The target was the Fe2+/Zn2+ uptake regulation protein from Paenibacillus.

Target sequence: MNPMDTIAQQFTAHNYKLTSQREAIVKVLLDNEKDHLSVEEVYMLVKGSFPQLGLATVYRTLELLCELHIVEKMNFGDGVSRYDLRSEGHDHMHHHLICQSCGKVAEIKDDWLEELEKRLEKEYGFAVTDHRLDFKGNYRICKGSGCKREKDGQPIS

Starting minibinder sequence: MMPPEEVRRNMERMGDLERFHAIRDIIEEGTLEDFVRLVRGLPTPESIVRFVEALYVAVGMFGGRDPRYLRALRAALRDPRIARAWREHLAQ

Here is the predicted structure of the unmutated complex.
């Protein structure tokens, strides 16, 4: 099943319609999964297909997608909220490395907090369903104008 | 920062992103009095709708962490035209 059909099923399951405008916004997110888009960026990309679509409609749709757990809302310390589609095939938690020199954000797909989550369940009866952990720092070879590391977000062993 | 009088005059003509930035700049770089002057001078029902649409996004994005946005919203809601348009926008 393609991602759009899966998302349409999630809308129907919650008694919402995936209108053509909502579908266009979701398509922008699908086409740009690696880009951590802001409201403004989604707006600019969707206007190519829907020139009459308002910024408030884009914002409202992104917030609905977050409410439905289709999209994750993030802030990487620059004060700008960003929106990513949640991975369907993996219920895993994402960590981000934020380079303080150049601002690049790399996603680490390892879940280093598994033991902590087990302790939360045992000691507090709290079933963790999601978390996010962001680290701010510098790659050892960052030059400040953009990290040129071919393997940003990959372990160096 | 675009002066409040200029923002008001262009409220209906500006693109959505330009309007959003102009309002955000007044909240962050101007005074509350600058913002109130903008609100009082909105000339038409359409300008009020466009203003409310932009304010909704700005407060949604920044109101949880920057007190200037909620103060601006509270000030704007004292105008019955804004309060009505705000309630109508939330009902969508």
């Amino acid at each position: 099943m393609n991602p759009m059909d899966t998302i349409a099923q999630q809308f129907t399951a919650h008694n919402y319609k995936l209108t053509s405008q909502r579908e266009a916004i979701v398509k922008v997110l699908l086409d740009n999964e690696k880009d951590h888009l802001s409201v403004e960026e989604v707006y600019m990309l969707v206007k190519g297909s829907f020139p009459q679509l308002g910024l408030a409609t884009v914002y409202r749709t992104l917030e609905l997608l977050c409410e439905l757990h289709i999209v994750e809302k993030m802030n990487f310390g620059d004060g700008v909220s960003r929106y990513d589609l949640r991975s369907e095939g993996h219920d895993h938690m994402h960590h981000h490395l934020i380079c303080q020199s150049c601002g690049k954000v790399a996603e680490i797909k390892d879940d280093w907090l598994e033991e902590l989550e087990k302790r939360l369940e045992k000691e507090y009866g709290f079933a963790v369903t999601d978390h996010r952990l962001d680290f701010k720092g510098n790659y050892r070879i960052c030059k400040g104008s953009g990290c040129k590391r071919e393997k940003d977000g990959q372990p160096i062993s | 920062m675009m002066p409040p009088e200029e923002v008001r005059r262009n409220m209906e003509r500006m693109g959505d992103l330009e309007r959003f930035h102009a309002i955000r700049d007044i909240i962050e770089e101007g005074t509350l009095e600058d913002f109130v002057r903008l609100v009082r001078g909105l000339p038409t029902p359409e300008s009020i709708v466009r203003f409310v649409e932009a304010l909704y996004v700005a407060v949604g994005m920044f109101g949880g962490r920057d007190p200037r946005y909620l103060r601006a919203l509270r000030a704007a809601l004292r105008d019955p035209r804004i309060a009505r348009a705000w309630r109508e926008h939330l009902a969508q």

All structures and effects were computed rather than measured, with each effect drawn from a comparison of predicted interfaces.

## Step 1

In silico, the binder mutations His21Asn + Val57Met sharply lowered affinity relative to the starting design, which remained the reference. His21 had hydrogen-bonded to target Glu40, and Val57 had rested against target Leu55, Ala56 and Tyr59. The variant could not be placed reliably. Asparagine may have been too short or methionine too long, but their effects were not separated.

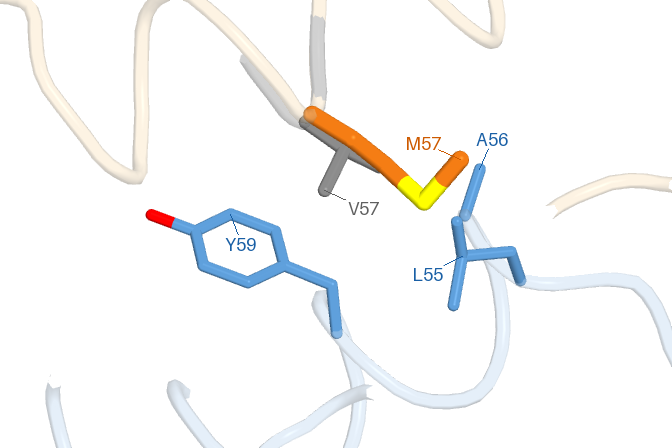
Val57Met, overlaid on the earlier pose, with the old side chain gray, the new one orange, and target Leu55, Ala56 and Tyr59 blue. Throughout, dashed lines are the polar contacts of just the one model drawn; the text follows the consensus of the predictions, so the two can differ.

## Step 2

With Leu17Arg + Arg24His, the binder ended up with far worse predicted binding. Leu17 had lain against target Glu40 and Met44, while Arg24 only grazed Glu40. No credible complex emerged, possibly because a charged residue had replaced a packing leucine, although either mutation could have been responsible.

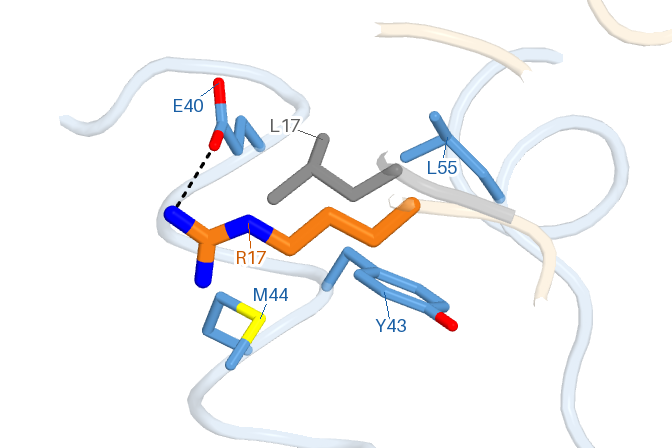
Leu17Arg beside target Glu40, Tyr43, Met44 and Leu55.

## Step 3

Gly60Val made modelled binding much weaker. The glycine backbone had hydrogen-bonded to target Tyr59, and the variant had no dependable binding mode. So close an approach probably left no room for a branched side chain.

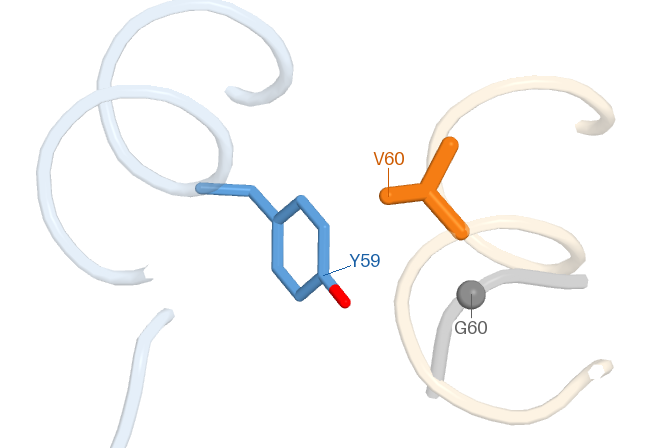
Gly60Val beside target Tyr59.

## Step 4

For this binder, His89Leu helped predicted binding and was carried into the new reference. Leucine gave up histidine's side-chain hydrogen bond to target Arg60 but kept the backbone one, and binder Tyr56 gained contact with that arginine. The added packing may have outweighed the lost bond.

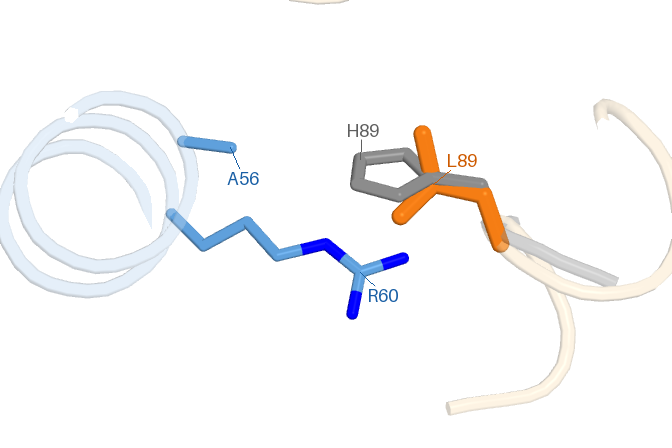
His89Leu with target Ala56 and Arg60.

## Step 5

The computed binding outlook for Tyr56Ile was negative. Tyrosine had contacted target Tyr59 and Arg60, whereas isoleucine reached only Tyr59, and binder Leu89 lost its backbone hydrogen bond to Arg60. The aromatic side chain seemed better able to span this surface.

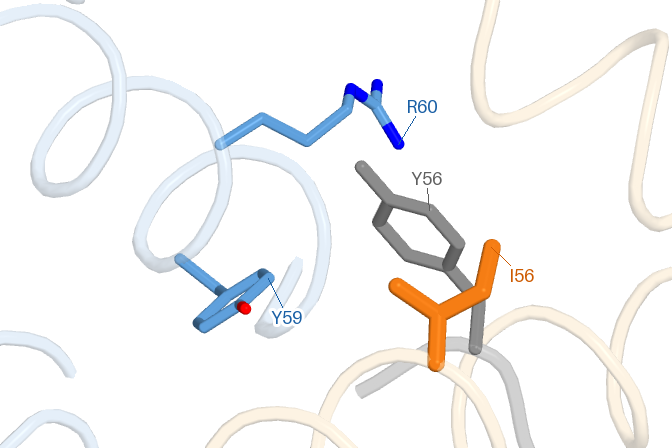
Tyr56Ile with target Tyr59 and Arg60.

## Step 6

Prediction placed Asp16Glu + Tyr56Gln far below the reference. Asp16 had nestled against target Tyr43 and Leu55 and hydrogen-bonded to the Leu55 backbone, while Tyr56 had met target Tyr59 and Arg60. The variant's placement was uncertain. A longer acid may have disturbed that bond, and losing the ring may have cost packing, but neither mutation was tested alone.

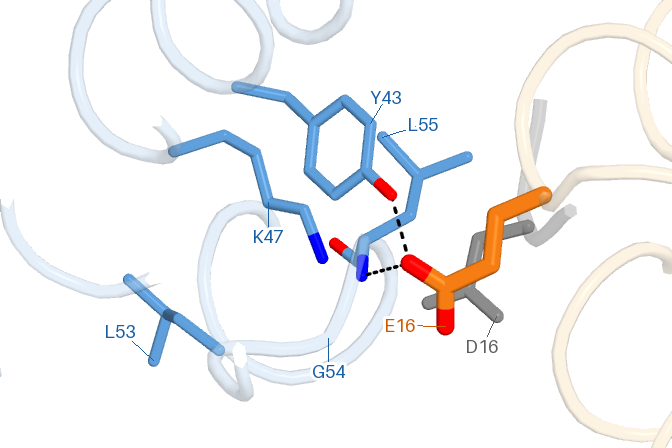
Asp16Glu among target Tyr43, Leu53, Gly54 and Leu55.

## Step 7

In silico, His21Ser lowered affinity for the target. The hydrogen bond to target Glu40 disappeared, and serine, presumably too short, found no consistent partner. A new hydrogen bond from binder Gln92 to target Arg60 did not compensate.

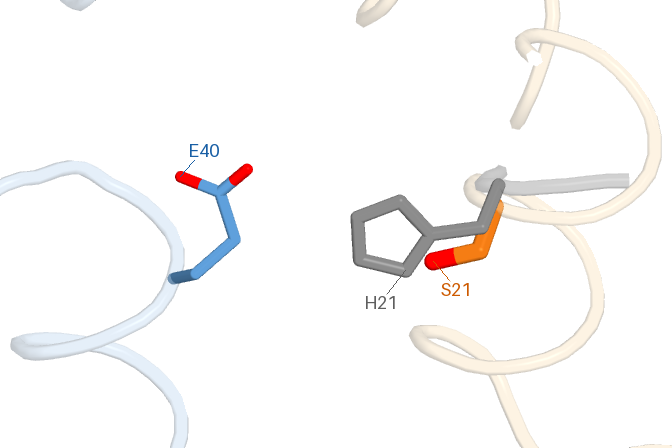
His21Ser near target Glu40.

## Step 8

As for Leu17Met + Arg65Tyr, the binder was predicted to bind worse. Methionine kept contact with target Glu40, Tyr43 and Leu55 but lost Met44. Arg65 had lain against target Gly79 and hydrogen-bonded to its backbone, whereas tyrosine merely brushed it. Either loss could have explained the decline.

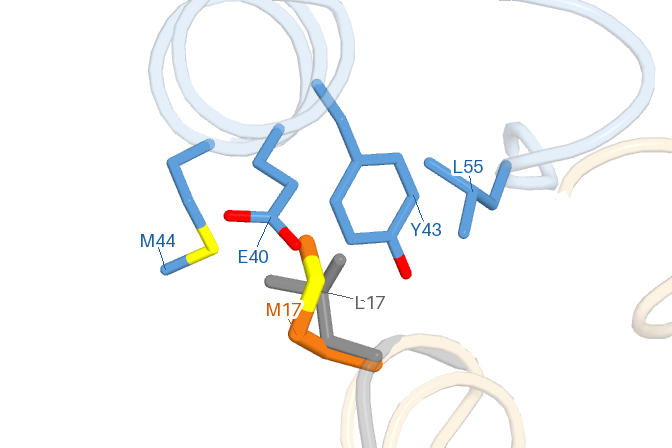
Leu17Met with target Glu40, Tyr43, Met44 and Leu55.

## Step 9

Val57Leu made predicted binding far weaker. Valine had fitted among target Leu55, Ala56 and Tyr59, and leucine yielded no trustworthy complex. Since both residues are hydrophobic, size or shape was the likely problem, consistent with the methionine-containing variant in step 1.

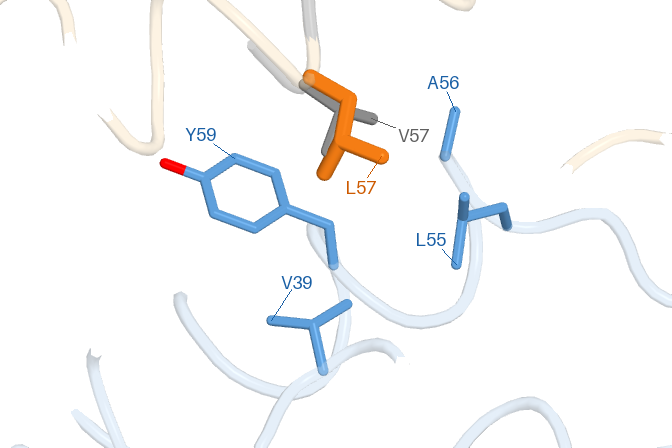
Val57Leu among target Val39, Leu55, Ala56 and Tyr59.

## Step 10

Gln92Tyr was roughly binding-neutral in the model and was not retained. Tyrosine leaned against target Arg60, which glutamine had only skimmed. Extra packing at the binder's last residue apparently added little.

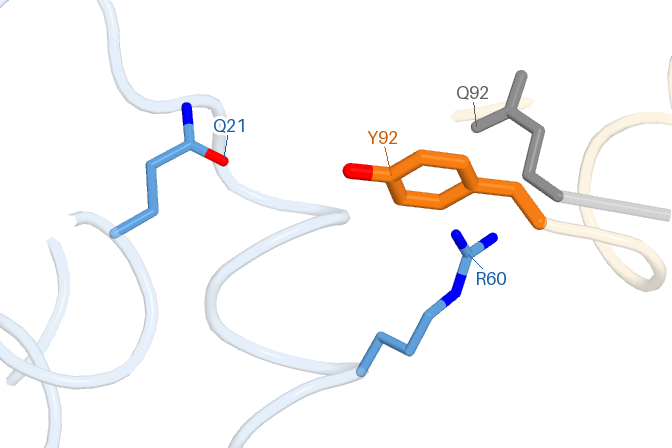
Gln92Tyr near target Gln21 and Arg60.

## Step 11

The predicted binding outlook for Leu89Asp + Gln92Glu was about neutral, leaving the reference unchanged. Position 89 exchanged its backbone hydrogen bond to target Arg60 for a salt bridge, while Glu92 made no lasting contact. The gains and losses may have cancelled.

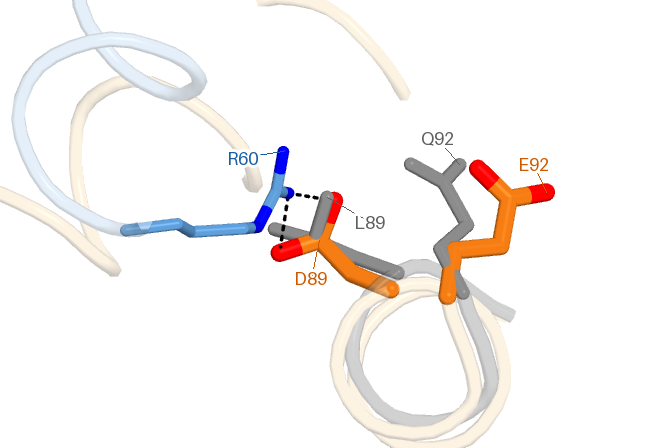
Leu89Asp + Gln92Glu with target Arg60.

## Step 12

Modelling placed Glu53Trp far below the reference. Glutamate had sat against target Ala56, and the variant found no convincing position on the target. The bulky indole probably crowded this part of the interface.

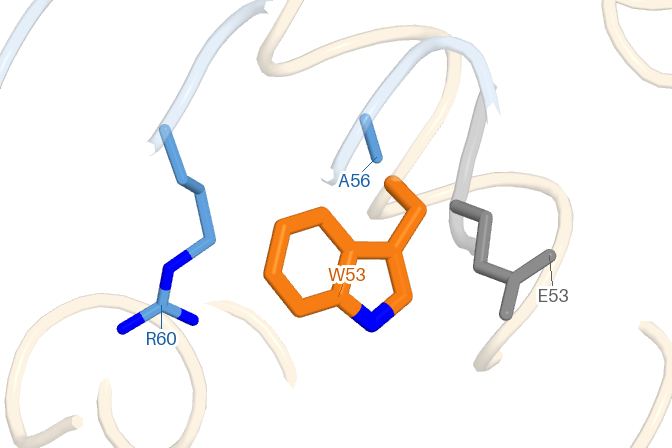
Glu53Trp beside target Ala56 and Arg60.

## Step 13

In silico, Tyr56Glu + Gly60Leu greatly lowered affinity. Tyr56 had contacted target Tyr59 and Arg60, and the Gly60 backbone had bonded to that tyrosine. No reliable complex was obtained. The result echoed the single mutations in steps 3 and 5, although each mutation's share here was unknown.

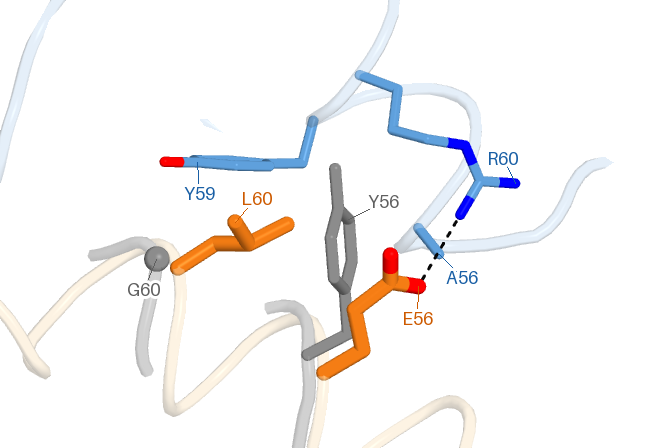
Tyr56Glu + Gly60Leu with target Ala56, Tyr59 and Arg60.

## Step 14

With Met61Glu + Leu90Ala, the binder ended up with far better predicted binding, and both mutations joined His89Leu in the reference. Glu61 preserved methionine's packing against target Val39 and Tyr59, formed a salt bridge with target Lys73, and both contacted and hydrogen-bonded to target Tyr83. The Ala90 backbone hydrogen-bonded to target Arg60, which leucine had scarcely reached.

Elsewhere, binder Phe20 gained packing against target Glu40, binder Tyr56 hydrogen-bonded to target Glu63, and the binder Gly60 backbone bonded to target Lys73. Glutamate appeared to suit a site that offered nonpolar surface for its stem and polar partners for its tip, but its contribution was not isolated from that of Ala90.

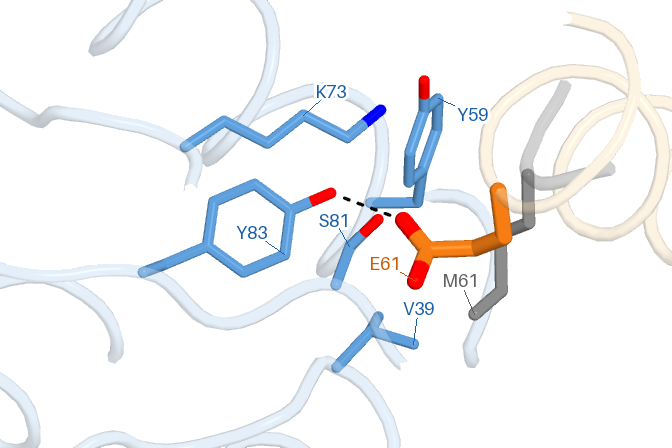
Met61Glu among target Val39, Tyr59, Lys73, Ser81 and Tyr83.

## Step 15

Leu89Lys made computed binding much weaker. Leucine had lightly touched target Ala56 and Arg60, and lysine retained only the faint Ala56 contact. Binder His21 gained packing against target Glu40, and binder Arg24 a salt bridge with it, so the contacts did not explain so large a drop. Repulsion from target Arg60 was plausible, given that aspartate had been tolerated at this position in step 11.

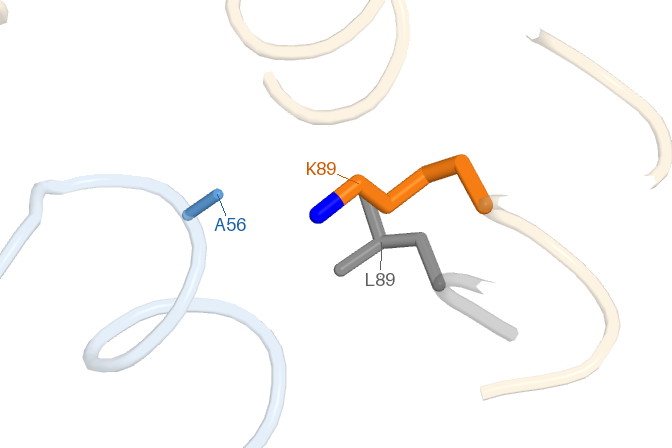
Leu89Lys near target Ala56.

## Final design

The best design was that of step 14, carrying Met61Glu + His89Leu + Leu90Ala, and it was predicted to bind far better than the starting design.

Final sequence: MMPPEEVRRNMERMGDLERFHAIRDIIEEGTLEDFVRLVRGLPTPESIVRFVEALYVAVGEFGGRDPRYLRALRAALRDPRIARAWRELAAQ

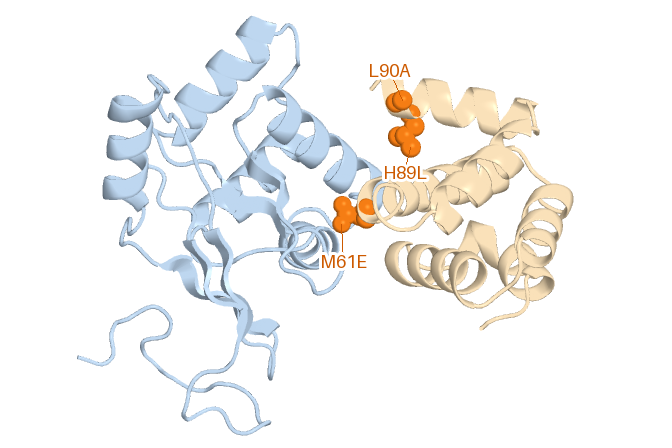
The final complex, with the target pale blue, the binder pale orange, and side chains that differ from the start as orange spheres.

## What the predictions favored

Two binder helices carried most of the interface. On the first, the predictions favored Asp16 bonding to the target Leu55 backbone, hydrophobic Leu17 and Phe20 covering the surface around target Leu55, and His21 reaching target Glu40. On the second, they favored aromatic Tyr56, compact Val57 and side-chain-free Gly60 around target Tyr59. Acidic Glu61, facing target Lys73 and Tyr83, was favored together with small Ala90 near target Arg60. Outside these helices, binder Arg65 bonded to the target Gly79 backbone, and leucine was preferred to histidine at binder position 89.

The predictions argued against added bulk at binder positions 53, 57 and 60, loss of the ring at 56, a short side chain at 21, and lysine at 89.